This site on bacterial S-adenosylmethionine decarboxylase proenzyme asks a binder to match two kinds of surface at once. A helical face mixes carboxylates and amides with small alanines, while the strand beside it offers nonpolar side chains and backbone groups that can form hydrogen bonds. The binder is a nanobody. All structures and binding outcomes here are computed predictions, not experimental measurements.

Target sequence: MQALGRHLLVDLYGCNRERLDDPDYITAELQAAAQAAGTRVLGAAFHRFSPGGVTGVLIVQESHLAVHTWPERGYAALDLFTCGHQTDPWAAYQRLRCAFGATQDNVVEVSRGLGAGE

Starting nanobody: QVQLQESGGGLVQPGGSLRLSCAASGFTVSSYLMNWVRQAPEKGLEWVSAIYKKEGRTYYKDSVKGRFTVSRDNAKNTLYLQMNSLKPEDAAQYYCAKTGIYTINLYPYRGQGTQVTVSS

Predicted starting complex, target first:
Amino acid sequence: MQALGRHLLVDLYGCNRERLDDPDYITAELQAAAQAAGTRVLGAAFHRFSPGGVTGVLIVQESHLAVHTWPERGYAALDLFTCGHQTDPWAAYQRLRCAFGATQDNVVEVSRGLGAGE
Amino acid sequence: QVQLQESGGGLVQPGGSLRLSCAASGFTVSSYLMNWVRQAPEKGLEWVSAIYKKEGRTYYKDSVKGRFTVSRDNAKNTLYLQMNSLKPEDAAQYYCAKTGIYTINLYPYRGQGTQVTVSS
Repeated sequence: MQALGRHLLVDLYGCNRERLDDPDYITAELQAAAQAAGTRVLGAAFHRFSPGGVTGVLIVQESHLAVHTWPERGYAALDLFTCGHQTDPWAAYQRLRCAFGATQDNVVEVSRGLGAGE
Repeated sequence: QVQLQESGGGLVQPGGSLRLSCAASGFTVSSYLMNWVRQAPEKGLEWVSAIYKKEGRTYYKDSVKGRFTVSRDNAKNTLYLQMNSLKPEDAAQYYCAKTGIYTINLYPYRGQGTQVTVSS
């Protein structure tokens, strides 16, 4: 396969609204998701909106995991991008779907970097 | 002002146990996600364990699950890490840490650390 990375674009619906508005919970579960995907956390940046909602990114050894939440809607958007040969972004997705208590979701996987090697 | 002081490290044989302590001041440990992280010589910072706010949900790196236990004493504002069945790969400088927001460094608030040495 000529892809450089695997990228999951995730919509989570019907989520626990208190969890979506808690930067500490989001940080803890993104770290656990990075572990589940087989990668290591290097850093993070988060911003908390008024009156609610969090946007942020966890920088991981080969890429990143990003989140943007709308607690007032019970909705979260995730970007789960991994580039290592032994990484699995689907494991991160499964962890985070459960962590936020999503009742419905939509997931698309995109192969990134097809054709860049030639 | 946030201050963290780790203690309880030492030299132990493989299979032995240590209990690390982290005394906190300037904030209430049960109001935040509190972490244990470690750094072996010439290696990067490695996350080990965490305990979440008043709920007290605990999180562990897979390689330490079943051997390490994170806990806290809210009356003393102190975080603990009980380390059992220690292995040579657990040898490191251990820090307790509070996460930061708006930083590239995930663990900007940590103490000076306490050394754990595991010798055969």

Numbering runs sequentially along each chain and follows no antibody scheme. Each variant is compared with the working design, the best nanobody up to that point.

Y102F removes the hydroxyl from a CDR3 tyrosine that rests against target H47 and hydrogen bonds to the backbone of target R48. All told, the variant is predicted to bind no differently. The phenylalanine lies against both residues, suggesting that the hydroxyl adds little. Y102 stays.

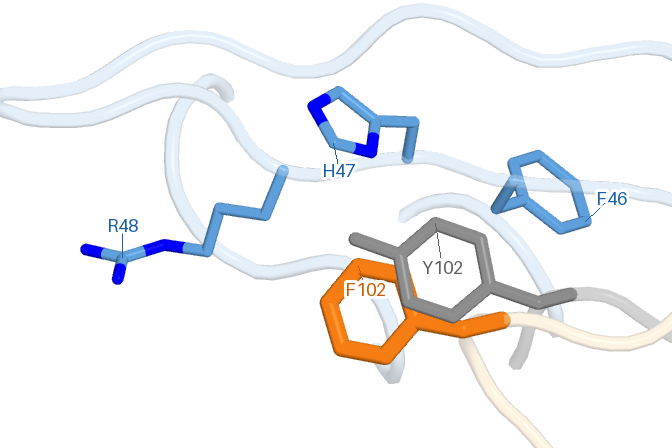
Y102F is shown with the old side chain in gray, the new one in orange and target F46, H47 and R48 in blue. These views use one predicted model apiece and draw its polar contacts as dashes; the description keeps to bonds found in a majority of the models.

S31K puts a lysine in CDR1, where the serine only grazes target D24. The predicted effect on binding is null. The lysine also just brushes D24 and forms no salt bridge, so its charge probably goes unused. S31 stays.

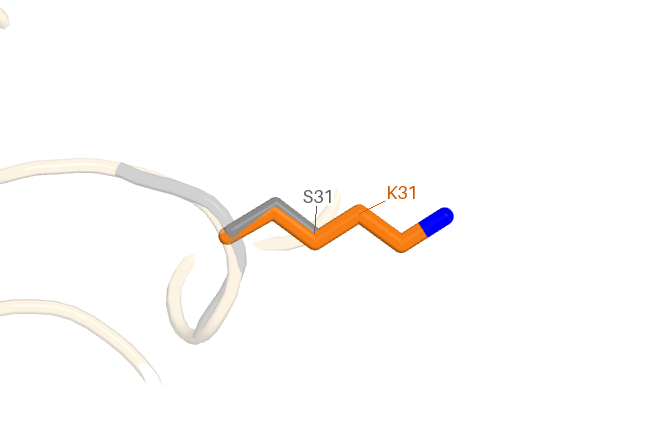
S31K is shown with no target residue near enough to draw.

L106T replaces a CDR3 leucine that sits against target A44. The mutation is predicted to destabilize the complex and is dropped. The variant has no reliable binding geometry, but a shorter, more polar side chain plausibly covers this nonpolar spot less well.

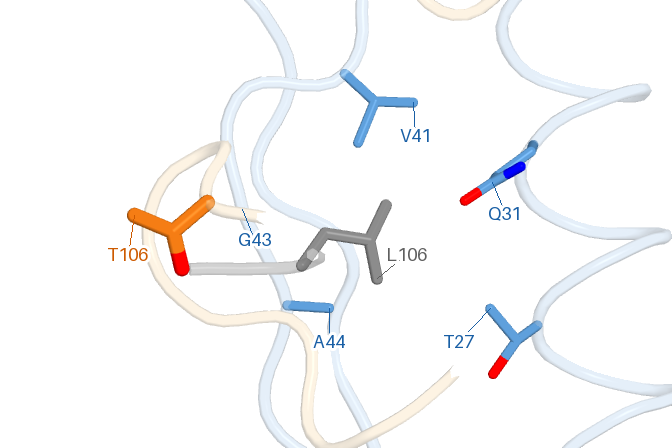
L106T is overlaid on the earlier pose, beside target T27, Q31, V41, G43 and A44.

Y59N changes a CDR2 tyrosine that lies across target A28 and E29 and hydrogen bonds to E29. Overall, the variant is expected to bind more weakly, and Y59 stays. Its placement is uncertain, though asparagine is probably too short to supply both the ring's packing and the hydroxyl's bond.

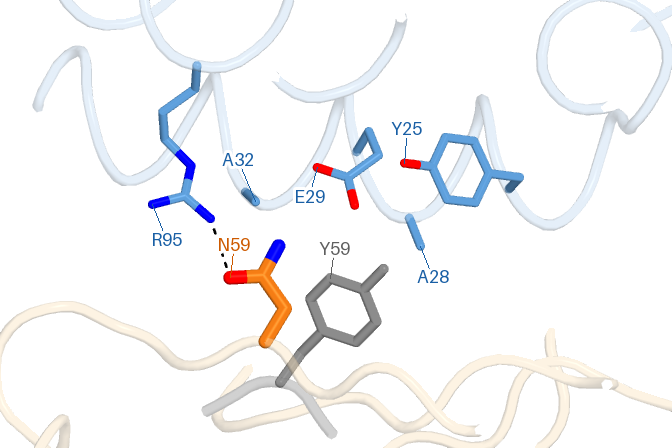
Y59N is shown with target Y25, A28, E29, A32 and R95.

I104F enlarges a CDR3 isoleucine that has only glancing contact with target A44. The computed effect on binding is neutral, so I104 remains. The phenylalanine reaches target I59, and its backbone hydrogen bonds to that of A44. Why these added contacts bring no benefit is unclear.

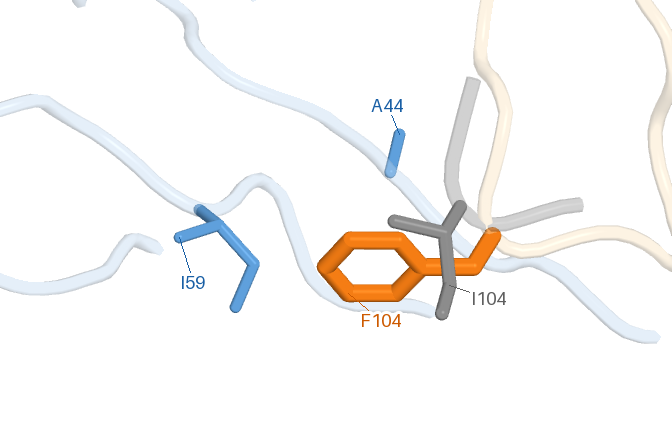
I104F is shown with target A44 and I59.

K53Y replaces a CDR2 lysine that forms salt bridges with target D22 and D24 and leans on D24. The mutation greatly stabilizes the modelled complex and enters the working design. The tyrosine lies against D22 and hydrogen bonds to it, while binder R57 gains contact with target Y25. Exposed salt bridges often yield little once the loss of water and flexibility is paid for, so a rigid ring that both packs and bonds may be the better bargain.

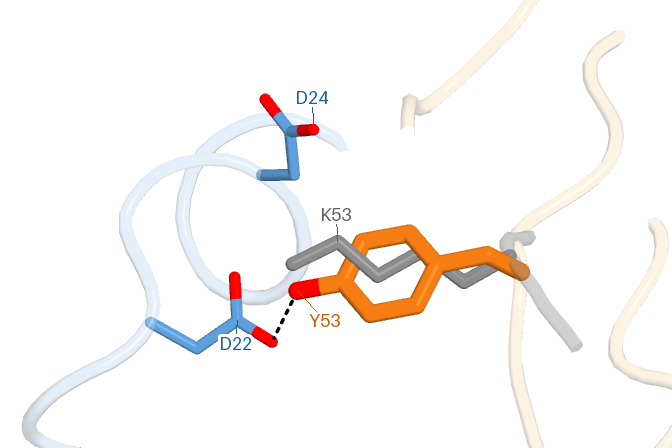
K53Y is shown with target D22 and D24.

Y102K swaps the CDR3 ring resting on target H47 for a flexible cation. The variant is predicted to bind far more weakly and is set aside. No dependable pose emerges, but positive charge is likely unwelcome next to target H47 and R48.

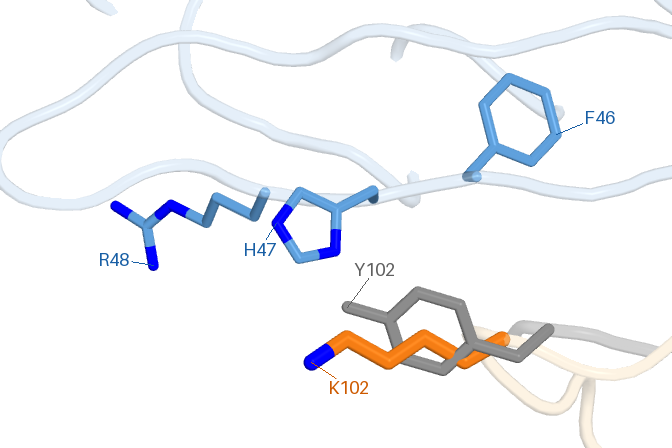
Y102K is overlaid on the earlier pose, beside target F46, H47 and R48.

Y52N shrinks a CDR2 tyrosine that hydrogen bonds to target D22 and nestles against D22, D24 and Y25. The predicted effect is strongly unfavorable, and Y52 stays. The variant cannot be placed with confidence. Presumably a small amide can neither fill the ring's space nor reach as far as its hydroxyl.

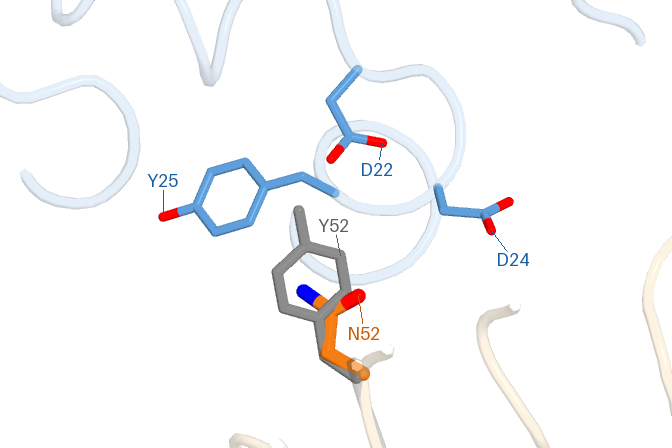
Y52N is overlaid on the earlier pose, beside target D22, D24 and Y25.

Y107Q alters the CDR3 tyrosine that hydrogen bonds to target Q31. It destabilizes the computed complex and is not kept. The glutamine finds no lasting partner, and the nanobody shifts, bringing its Y102 against target V41 and G43. This suggests that the tyrosine helps hold the loop in position.

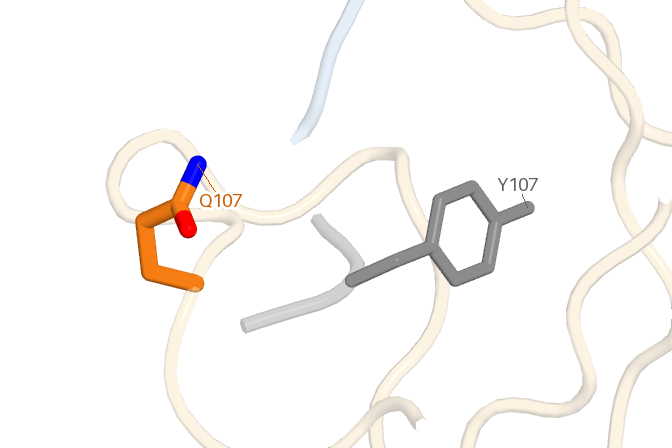
Y107Q is shown with the old binder overlaid on the new pose and no target residue near enough to draw.

L106Q puts an amide in place of the leucine, which in this working design touches target G43 and A44. All told, predicted binding is much weaker, and L106 stays. There is no trustworthy pose to inspect, but the amide may give up water here without finding hydrogen bonds in return.

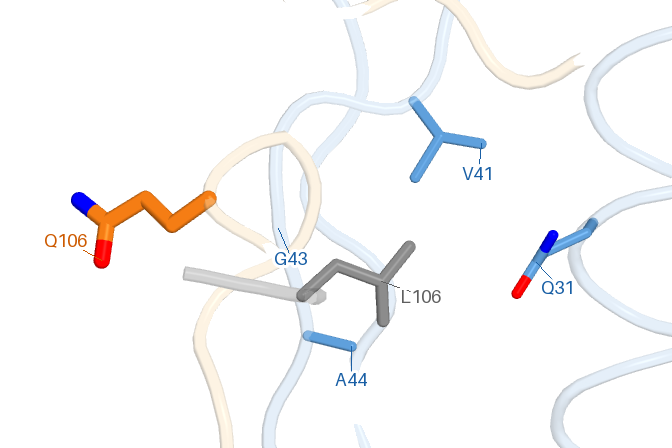
L106Q is overlaid on the earlier pose, beside target Q31, V41, G43 and A44.

T103I replaces a CDR3 threonine that skims target A44 and A45. The expected effect on binding is unfavorable, so T103 remains. The isoleucine touches the same pair just as lightly, and the contacts do not explain the loss.

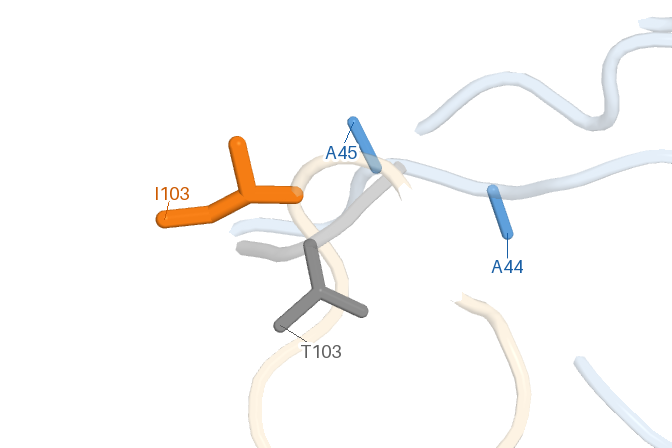
T103I is shown with target A44 and A45.

I101Y introduces a phenol ring at a CDR3 position where isoleucine currently contacts target F46. The mutation is predicted to stabilize the complex and joins K53Y in the working design. The tyrosine rests on target P23 and hydrogen bonds to target D24. The gain probably comes from keeping nonpolar contact while adding a donor for the carboxylate.

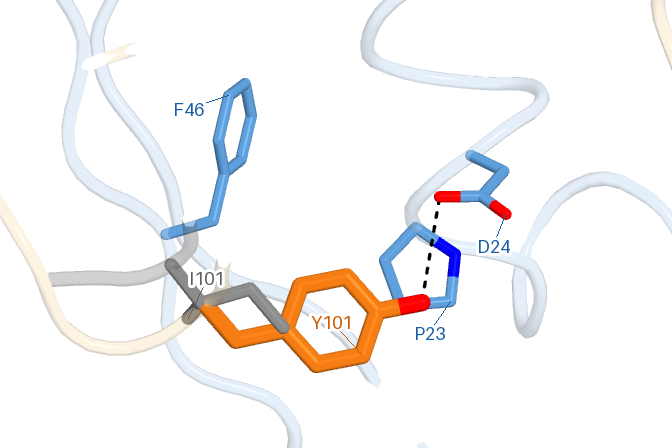
I101Y is shown with target P23, D24 and F46.

Y52W enlarges the CDR2 ring that sits against target D22, D24 and Y25 and donates a hydrogen bond to D22. The variant is computed to bind far more weakly and is dropped. Tryptophan still touches D24 and Y25 but loses D22. Elsewhere, binder I104 meets target I59, and binder R57 comes close to the like charge of target R95. The indole seems unable to reproduce the phenol's fit at D22.

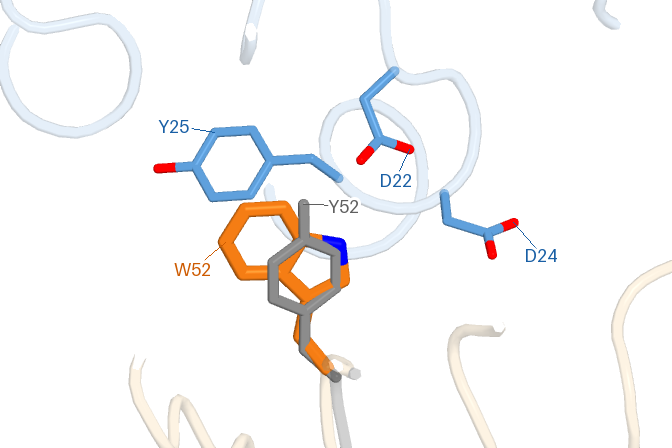
Y52W is shown with target D22, D24 and Y25.

Y52I trades that same tyrosine, with its bond to target D22 and its contacts on D22, D24 and Y25, for a branched aliphatic residue. The predicted effect is unfavorable, and Y52 stays. Isoleucine keeps only the Y25 contact, although binder I104 gains a backbone hydrogen bond with target A44. Hydrophobic contact alone appears insufficient here.

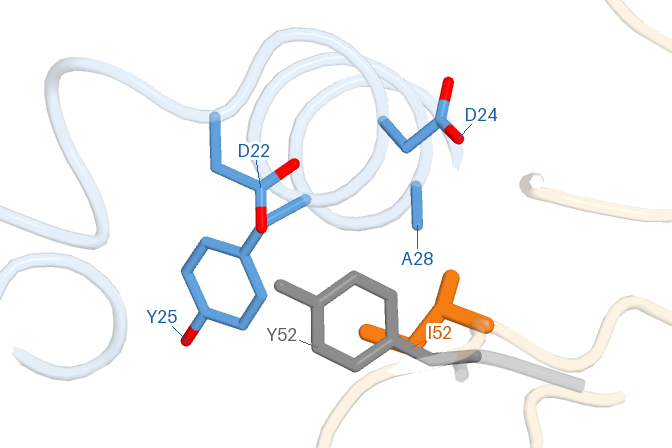
Y52I is shown with target D22, D24, Y25 and A28.

L106K places a charge where the CDR3 leucine meets target A44. It severely destabilizes the modelled complex and is rejected. The binding geometry is unresolved, but as with threonine and glutamine, the likely cost is a polar group on a nonpolar patch.

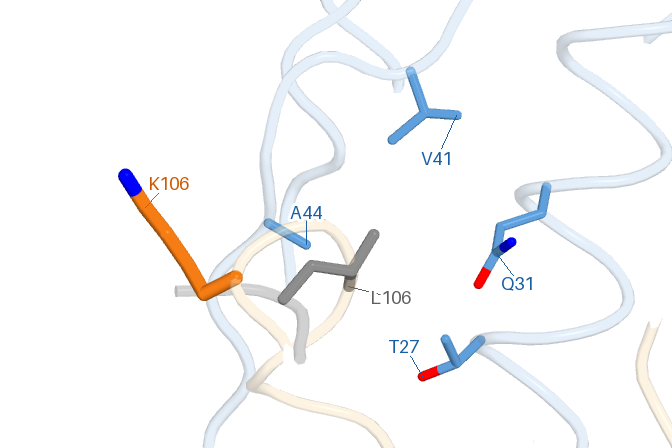
L106K is overlaid on the earlier pose, beside target T27, Q31, V41 and A44.

Y102D replaces a CDR3 tyrosine that now lies against target H47, hydrogen bonds to the backbone of target R48 and pairs its own backbone with that of target F46. Overall, the variant is predicted to bind more strongly, and it becomes the working design. Aspartate keeps the backbone pairing and hydrogen bonds to H47, although binder R57 ends up near target R95. With phenylalanine neutral and lysine very harmful in earlier backgrounds, the likely explanation is that negative charge suits the surroundings of H47 and R48.

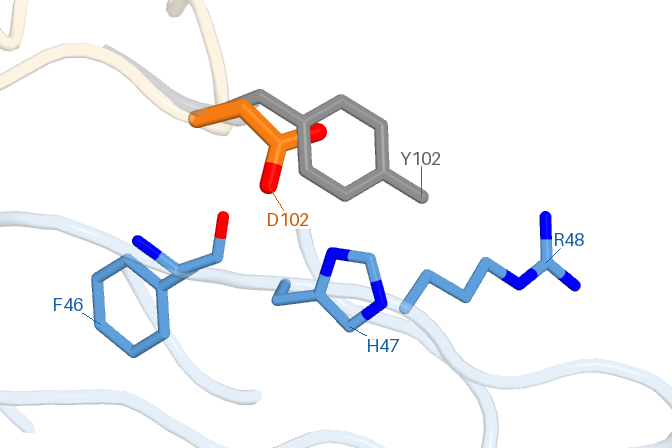
Y102D is shown with target F46, H47 and R48.

The best design overall carries K53Y, I101Y and Y102D. It is predicted to bind far better than the starting nanobody, with moderate confidence in the modelled interface.

Final nanobody: QVQLQESGGGLVQPGGSLRLSCAASGFTVSSYLMNWVRQAPEKGLEWVSAIYYKEGRTYYKDSVKGRFTVSRDNAKNTLYLQMNSLKPEDAAQYYCAKTGYDTINLYPYRGQGTQVTVSS

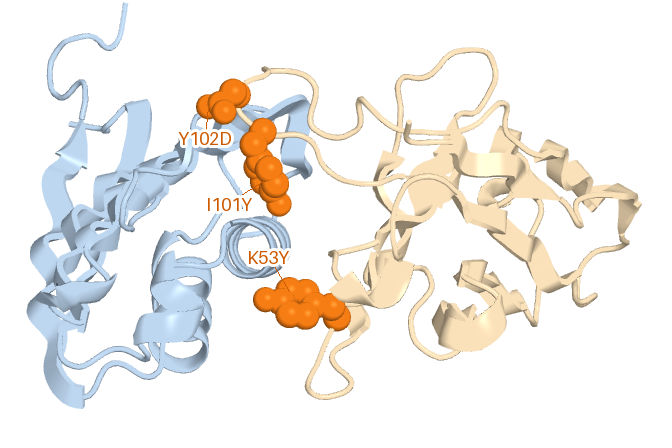
The final complex is shown with the target in pale blue, the binder in pale orange and the side chains that differ from the start as orange spheres.

Around target D22 to Y25, the predictions favor tyrosines at binder positions 52, 53 and 101, where each combines ring packing with a hydrogen bond to an aspartate. Tyrosine outdoes lysine at 53 despite the acidic surroundings, and asparagine, isoleucine and tryptophan all fall short at 52. Farther along the helix, binder Y59 and Y107 engage target E29 and Q31, and shorter amides are poor substitutes.

On the strand side, the predictions favor aspartate at binder position 102, facing target H47, and leucine at 106, against target A44, with threonine preferred to isoleucine at 103. They argue against lysine at 102 and against polar or charged residues at 106. The mutations tried at 31 and 104 make no predicted difference, so an added charge or contact does not by itself make a better design.